# Sequence changes in an antibody Fv against phosphoenolpyruvate–glycerone phosphotransferase

The target was phosphoenolpyruvate–glycerone phosphotransferase from *Alicyclobacillus*.

Target sequence: MANISLLIVSHSRDLGAGLVTLLGQLAGPEVDLRHAAGLGDNIGTDATFIMKQLTHCPRDNEILIFFDLGSALMNTQMALELIDEDVQSRTHIVDAPLVEGAIAAAVSARAGMPVEQIMQHAREAKWMEKITREA

Starting Fv, numbered sequentially along each chain: VH: EVQLVQSGAEVKKPGESLKISCKGSGYTFTNYFMHWVRQAPGQRLEWMGSIFTQYGIPAYNQKFKDRFVFSLDTSVSTAYLQISSLKAEDTAVYYCARSLFRGLDYWGQGTTVTVSS VL: DIQMTQSPSSVSASVGDRVTITCSASQGILKNLNWYQQKPGKAPKLLIYHASTLESGVPSRFSGSGSGTDFTLTISSLQPEDFATYYCQYNRASRSTFGGGTKLEIK

Predicted complex (target, then binder):
Amino acid sequence: MANISLLIVSHSRDLGAGLVTLLGQLAGPEVDLRHAAGLGDNIGTDATFIMKQLTHCPRDNEILIFFDLGSALMNTQMALELIDEDVQSRTHIVDAPLVEGAIAAAVSARAGMPVEQIMQHAREAKWMEKITREA
Amino acid sequence: EVQLVQSGAEVKKPGESLKISCKGSGYTFTNYFMHWVRQAPGQRLEWMGSIFTQYGIPAYNQKFKDRFVFSLDTSVSTAYLQISSLKAEDTAVYYCARSLFRGLDYWGQGTTVTVSS
Amino acid sequence: DIQMTQSPSSVSASVGDRVTITCSASQGILKNLNWYQQKPGKAPKLLIYHASTLESGVPSRFSGSGSGTDFTLTISSLQPEDFATYYCQYNRASRSTFGGGTKLEIK
Repeated sequence: MANISLLIVSHSRDLGAGLVTLLGQLAGPEVDLRHAAGLGDNIGTDATFIMKQLTHCPRDNEILIFFDLGSALMNTQMALELIDEDVQSRTHIVDAPLVEGAIAAAVSARAGMPVEQIMQHAREAKWMEKITREA
Repeated sequence: EVQLVQSGAEVKKPGESLKISCKGSGYTFTNYFMHWVRQAPGQRLEWMGSIFTQYGIPAYNQKFKDRFVFSLDTSVSTAYLQISSLKAEDTAVYYCARSLFRGLDYWGQGTTVTVSS
Repeated sequence: DIQMTQSPSSVSASVGDRVTITCSASQGILKNLNWYQQKPGKAPKLLIYHASTLESGVPSRFSGSGSGTDFTLTISSLQPEDFATYYCQYNRASRSTFGGGTKLEIK
């Protein structure tokens, strides 16, 4: 069983914090939930804040990063260049829709899935339809 | 198009100072680390250090902590290398190069510095 | 400091030959290794990053492999334009080391 951290990177502090609260209802108590959202009180992302949150994740955890806008990816990549190799080796940027992917990851982590399967389920959220057609 | 354009060649005497510029264009300057790399005639590439363009925080190779200063002017997307108290051994080509999550994918054309007495 | 040992220091080969260049790190560096080609009077050109990922526009005859401490650049069939000096590099935002280089010469 993988020990899992989910890190939410968002331009909005309120969006990041709200998503962490939602994931807390789904993930189970063993899953570490964090955000690196906002640029202080402003809209934006901060590579130093992302790096700080990554280094605070539990030592044995695999870390899954979900992000909102494309420029958040760039600051996440800067953070990955700044951290030590031991943190880098267990950190994964997941190419998934922020909310739906993070929810899939939280549910999969609660179910005790291996980290590769958790990431696969999160990525598959790209193709999930929310509105079903009427027969 | 991504470009890094460096200032022109310099001929200097020992004890003088110089400042090399590296202007980036065709990309968002503050999204990339900027590196400085030196190559003395006939020698290998030497990494001198880098600067974190978002905050202007340099990291130096220990060999180059003394007389070499990295700085930025982000308003004109330009990185600078200042060398003080020039020595003959500073004769080299100096390159700037950017990186993010990949290697040094774009390089400046190089600035040739000759220090002779 | 991480030391990068590159070998051979030079190699003499003919067009069409397969060439292998190696690079060893003094400690584990994951896949934080890049390869560059440099021709005389020119800036280096990125060939491969993350040990094995080919940079856009680089011919498929170039390939990289390795993880941890031991890395290899392979040119599967040399072309006239491949005669150059090749460098490996360990690279992070705040620290980096180049290998000593490998001069690939025409035989």

All structures were computed rather than measured, so every effect on binding is a prediction.

## Heavy-chain N31D and Y55K

Heavy-chain N31D with Y55K was strongly favored by the calculation over the starting design. D31 lay against target M74, as the asparagine had. K55 gave up the tyrosine's hydrogen bond to target D46 and only grazed D46 and T48, while light-chain R92 lost its salt bridge to target E85. A positive charge near the acidic D46 may have helped, but the contacts did not explain so large a gain. Both changes were carried forward.

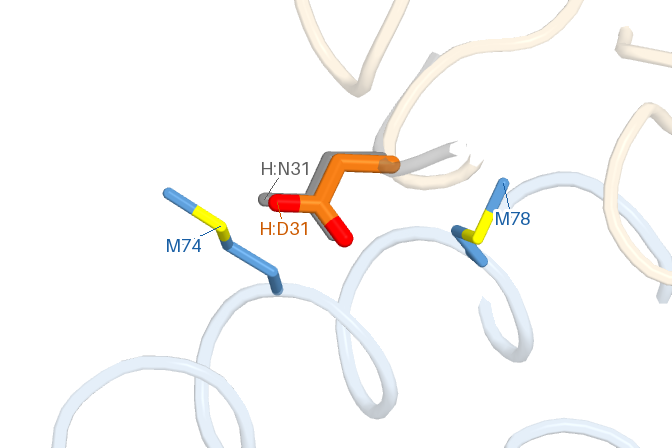
Heavy-chain N31D beside target M74 and M78, with the old side chain gray, the new one orange and target residues blue. The close-ups each come from a single predicted structure, whose polar contacts are dashed; only those that persist from model to model count as bonds in the text.

## Heavy-chain F33W and light-chain L30Y

With heavy-chain F33W and light-chain L30Y, the candidate was expected to be a weaker binder than the best design so far. F33 had covered target M78, E81 and L82, whereas W33 reached only L82. Nearby, heavy-chain Q54 lost its hydrogen bond to target N75, suggesting that the larger ring disturbed its neighbors. Y30 preserved the leucine's contacts with target E85, Q88 and S89.

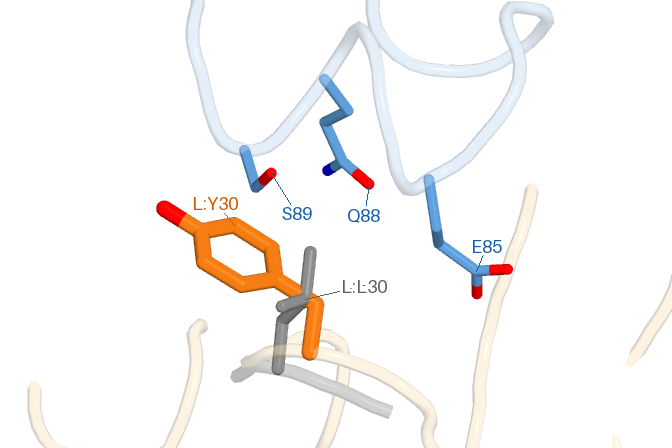
Light-chain L30Y with target E85, Q88 and S89.

## Heavy-chain F33R and F52W, light-chain L30M and R92K

The calculation disfavored heavy-chain F33R and F52W combined with light-chain L30M and R92K. Of the phenylalanine's partners, R33 retained only target M78, although W52 extended to target A47. M30 kept the leucine's contacts, and K92 kept the arginine's hydrogen bonds but no longer rested against target E81. A charged side chain at position 33 may have been a poor match for the nonpolar target M78 and L82.

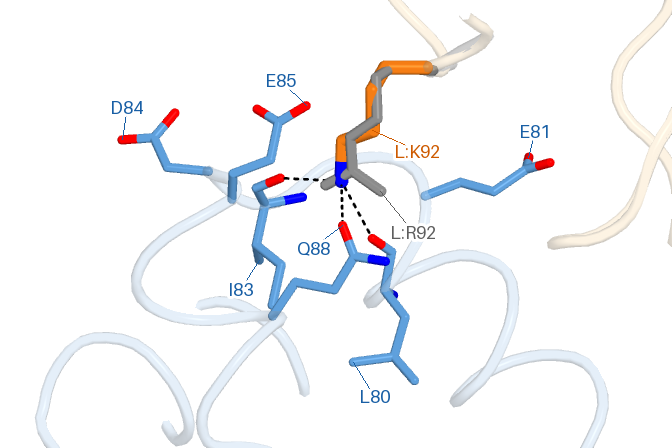
Light-chain R92K among target L80, E81, I83, E85 and Q88.

## Heavy-chain F33Y and light-chain I29S

Heavy-chain F33Y with light-chain I29S was expected to weaken binding. Y33 formed a hydrogen bond to the backbone of target M78, but both it and heavy-chain F52 lost target L82. S29 lay closer against target E85, while light-chain L30 lost E85 and S89. The new polar contacts apparently did not repay the lost packing.

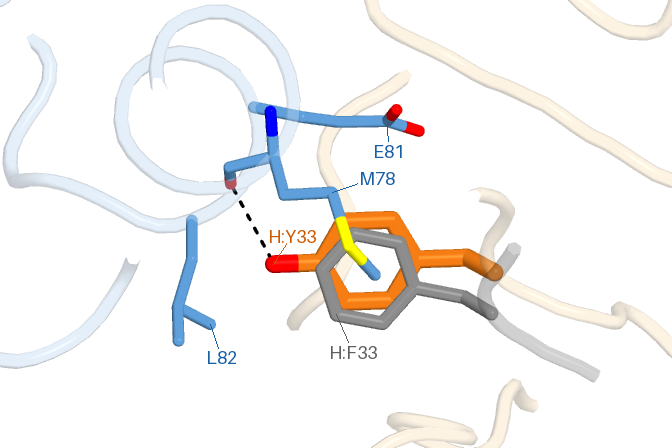
Heavy-chain F33Y with target M78, E81 and L82.

## Heavy-chain F33P and R102S

Heavy-chain F33P with R102S was strongly disfavored by the calculation. The complex could not be modeled reliably, leaving the new contacts unknown. R102 had only brushed target E81, whereas proline removed an aromatic ring from target M78, E81 and L82 and may also have distorted CDR-H1.

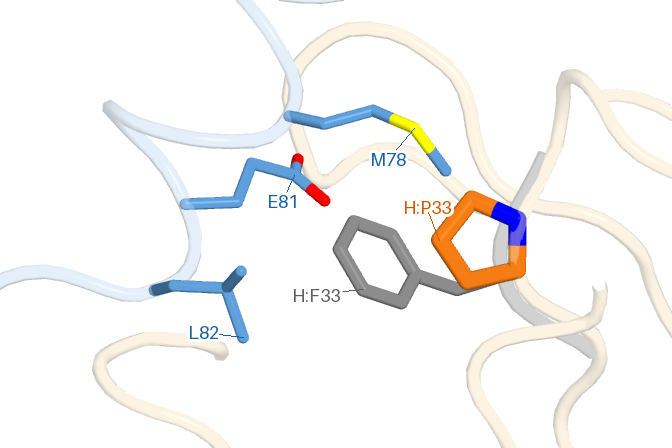
Heavy-chain F33P, laid onto the earlier design's pose, with target M78, E81 and L82.

## Heavy-chain D31N and F52I

The heavy-chain reversion D31N, together with F52I, left predicted binding about the same. N31 still met target M74, and the smaller I52 kept target L82 but lost M78. Light-chain R92 exchanged packing against target E85 for a salt bridge. An aromatic ring at position 52 thus seemed dispensable in this pairing, but neither change was kept.

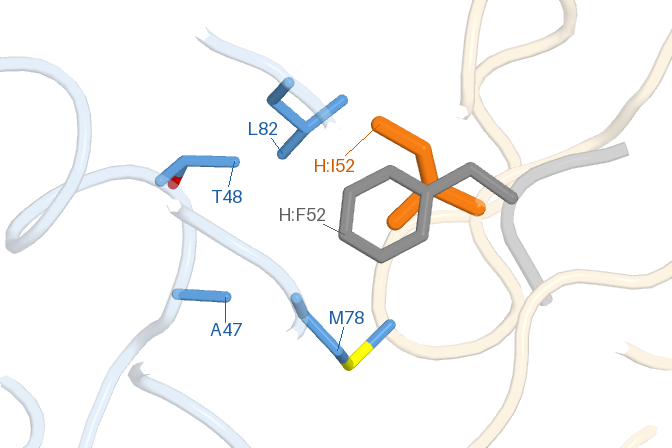
Heavy-chain F52I with target A47, T48, M78 and L82.

## Heavy-chain S99G and L100I

A weaker binder was expected from heavy-chain S99G and L100I. Glycine removed a marginal contact with target E81, while I100 met target M74, Q77 and M78 just as leucine had. Light-chain R92 and A93 lost packing against target E81 and L82, respectively, although A93 gained a hydrogen bond to E81. Glycine's flexibility or isoleucine's branching near the backbone may have unsettled CDR-H3.

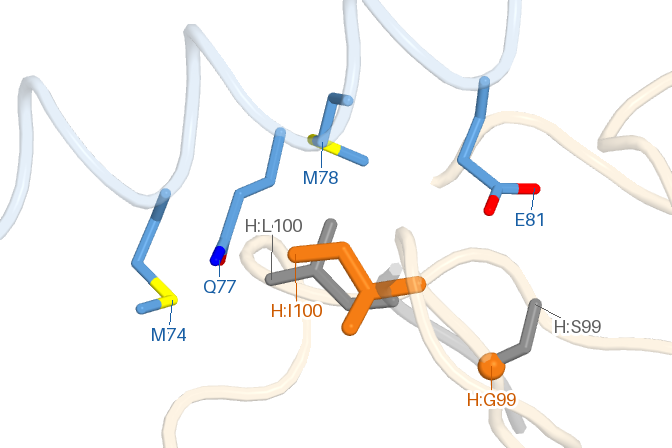
Heavy-chain S99G and L100I with target M74, Q77, M78 and E81.

## Heavy-chain F33W and light-chain A93R

The candidate carrying heavy-chain F33W and light-chain A93R was expected to be a much weaker binder. No dependable binding geometry emerged. A93 had sat against target E81 and L82, close enough for a hydrogen bond between the backbones. Because F33 touched the same residues, enlarging both side chains may have crowded that patch.

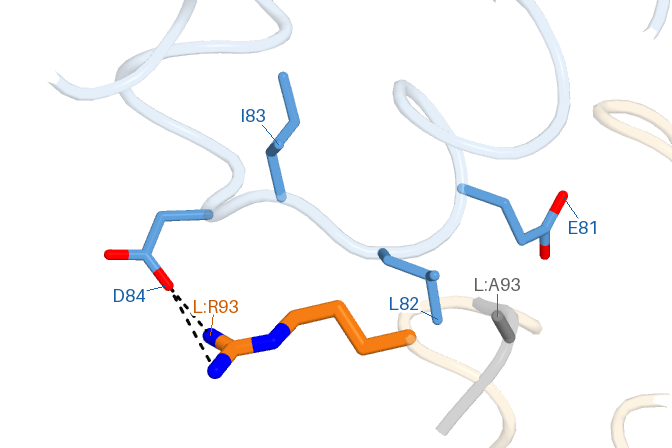
Light-chain A93R with target E81, L82, I83 and D84.

## Heavy-chain F33W, S99K and R102H, light-chain N32S

The calculation strongly disfavored heavy-chain F33W, S99K and R102H with light-chain N32S, and the antibody's placement was uncertain. N32 had formed hydrogen bonds to target E85 and Q88, which a shorter serine might not reach. The heavy-chain changes all lay near target E81, and the loss could not be assigned to any single change.

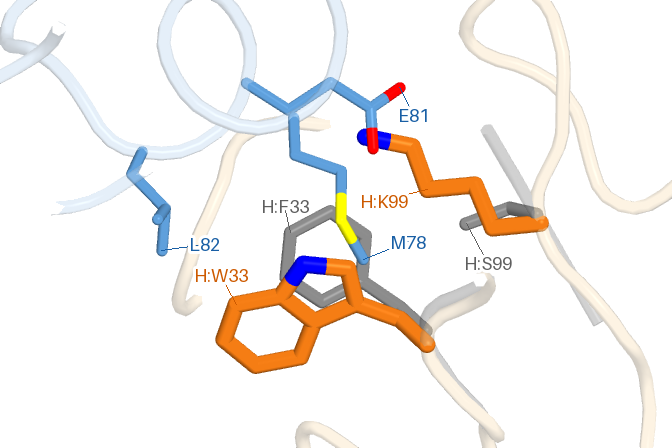
Heavy-chain F33W and S99K, laid onto the earlier design's pose, with target M78, E81 and L82.

## Heavy-chain D31N and F101L

Heavy-chain D31N with F101L was neither favored nor disfavored to any clear degree. N31 again lay against target M74. L101 kept target Q77 and the backbone hydrogen bond to E81, and its packing moved from L80 to E81, possibly an even trade. The best design so far was unchanged.

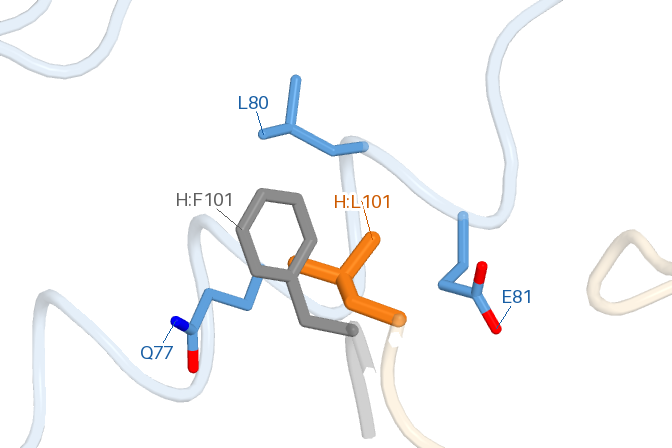
Heavy-chain F101L with target Q77, L80 and E81.

## Heavy-chain Y32E and light-chain R92K

Pairing heavy-chain Y32E with light-chain R92K was disfavored by the calculation. E32, like the tyrosine, only skimmed target M78, and K92 retained its hydrogen bonds but lost packing against target E81. Heavy-chain F52 and L100 also parted from target L82 and Q77, respectively. The cost may have come from this looser fit or from adding negative charge near an acidic surface.

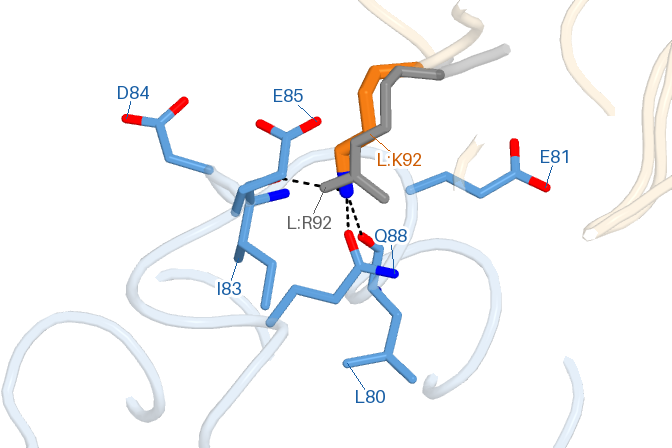
Light-chain R92K with target L80, E81, I83, E85 and Q88.

## Heavy-chain D31M and light-chain Y90N

Heavy-chain D31M and light-chain Y90N were expected to give a far weaker binder. The model was too uncertain to show contacts. Previously, D31 had touched target M74, and Y90 had both lain against target E85 and formed a hydrogen bond to it. Asparagine may have been too short for that role, although its effect was not isolated.

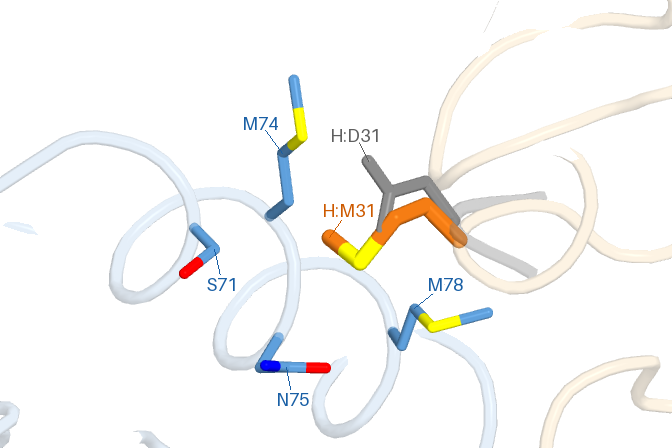
Heavy-chain D31M, laid onto the earlier design's pose, with target S71, M74, N75 and M78.

## Heavy-chain F33N and light-chain I29Y

The combination of heavy-chain F33N and light-chain I29Y was heavily disfavored, and it yielded no trustworthy complex. A small polar asparagine probably could not replace the ring over target M78, E81 and L82. I29 had scarcely reached target E85, but a bulky tyrosine there could have reshaped CDR-L1.

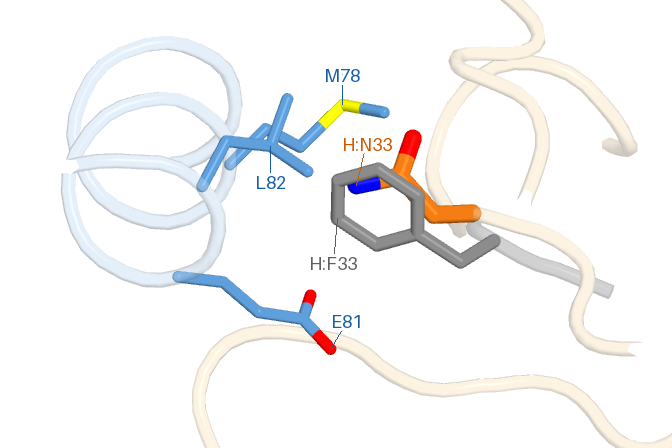
Heavy-chain F33N with target M78, E81 and L82.

## Heavy-chain F101W and light-chain R92K

With heavy-chain F101W and light-chain R92K, the candidate was expected to be a stronger binder than the best design so far. W101 kept the contacts with target Q77, L80 and E81 and extended to Q88, while heavy-chain S99 gained a hydrogen bond to target E81. K92 lost packing against E81 but preserved hydrogen bonds to target Q88 and the backbone of L80 and I83. Since R92K had earlier appeared in disfavored candidates, the broader ring was a plausible but unproven source of the gain. Both changes were carried forward.

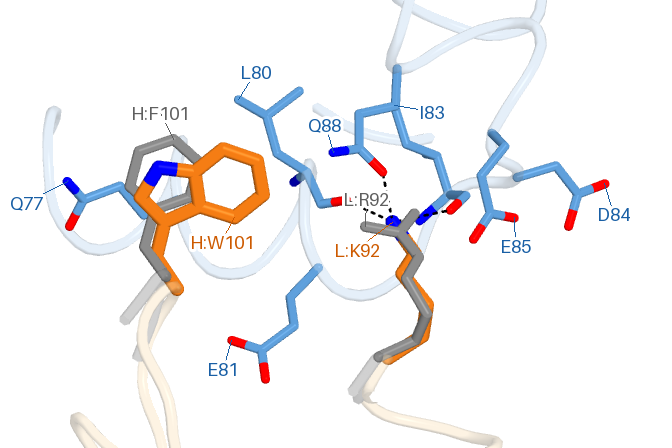
Heavy-chain F101W and light-chain R92K with target Q77, L80, E81, I83, E85 and Q88.

## Heavy-chain F29I, light-chain L30Y, E55Q and N91Y

Heavy-chain F29I with light-chain L30Y, E55Q and N91Y was favored by the calculation. Where N91 had hardly reached target E81, Y91 lay against it and formed a hydrogen bond. Y30 kept the leucine's partners, and neither heavy-chain position 29 nor light-chain position 55 made a lasting target contact before or after.

Heavy-chain W101 gained target I93, and light-chain K92 added a hydrogen bond to the backbone of target E81. In exchange, heavy-chain F33 lost its packing and S99 its hydrogen bond with E81, and heavy-chain F52 lost target M78. The longer reach of Y91 may have contributed, but the changes were only assessed together. All were retained.

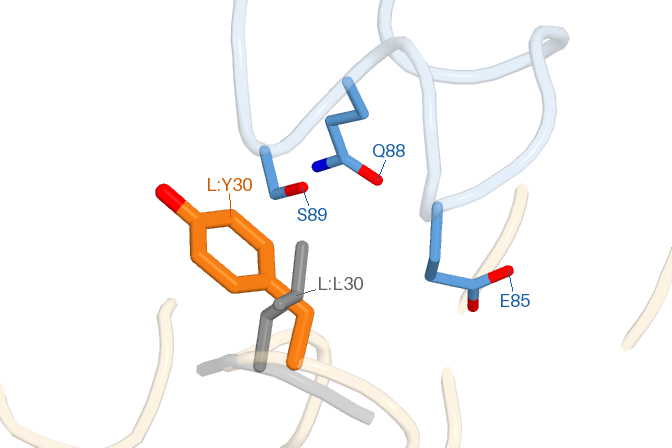
Light-chain L30Y beside target E85, Q88 and S89.

## The final design and what the predictions favored

The best design overall carried heavy-chain F29I, N31D, Y55K and F101W with light-chain L30Y, E55Q, N91Y and R92K. It was expected to be a much stronger binder than the starting Fv.

Final sequence: VH: EVQLVQSGAEVKKPGESLKISCKGSGYTITDYFMHWVRQAPGQRLEWMGSIFTQKGIPAYNQKFKDRFVFSLDTSVSTAYLQISSLKAEDTAVYYCARSLWRGLDYWGQGTTVTVSS VL: DIQMTQSPSSVSASVGDRVTITCSASQGIYKNLNWYQQKPGKAPKLLIYHASTLQSGVPSRFSGSGSGTDFTLTISSLQPEDFATYYCQYYKASRSTFGGGTKLEIK

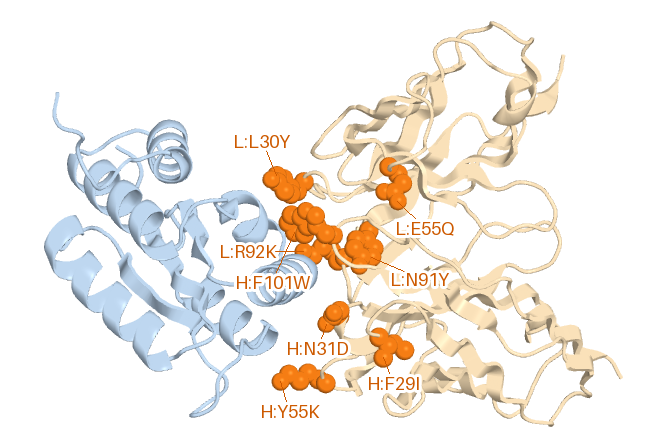
The final complex, with the target pale blue, the binder pale orange and side chains that differ from the start as orange spheres.

On the heavy chain, the predictions favored nonpolar side chains over the target's helical surface: F33 on target M78 and L82, L100 on target M74, Q77 and M78, and a broad ring, W101, on target Q77, L80 and I93. Heavy-chain position 52 appeared to accept phenylalanine or isoleucine against target L82. Polar partners bordered this patch in the final model, with heavy-chain Q54 hydrogen-bonded to target N75 and heavy-chain K55 in a salt bridge with target D46.

On the light chain, they favored hydrogen-bond donors around target E81, E85 and Q88. These were supplied by light-chain N32, Y90, Y91 and K92, with the small A93 lying backbone to backbone with target E81.

Every candidate that replaced heavy-chain F33 was disfavored, even when the replacement was aromatic. So were those that shortened light-chain N32 or Y90, enlarged light-chain A93, or carried heavy-chain Y32E or S99G with L100I. None of these changes was made alone, but the predictions favored avoiding them and adding contacts around the existing nonpolar core.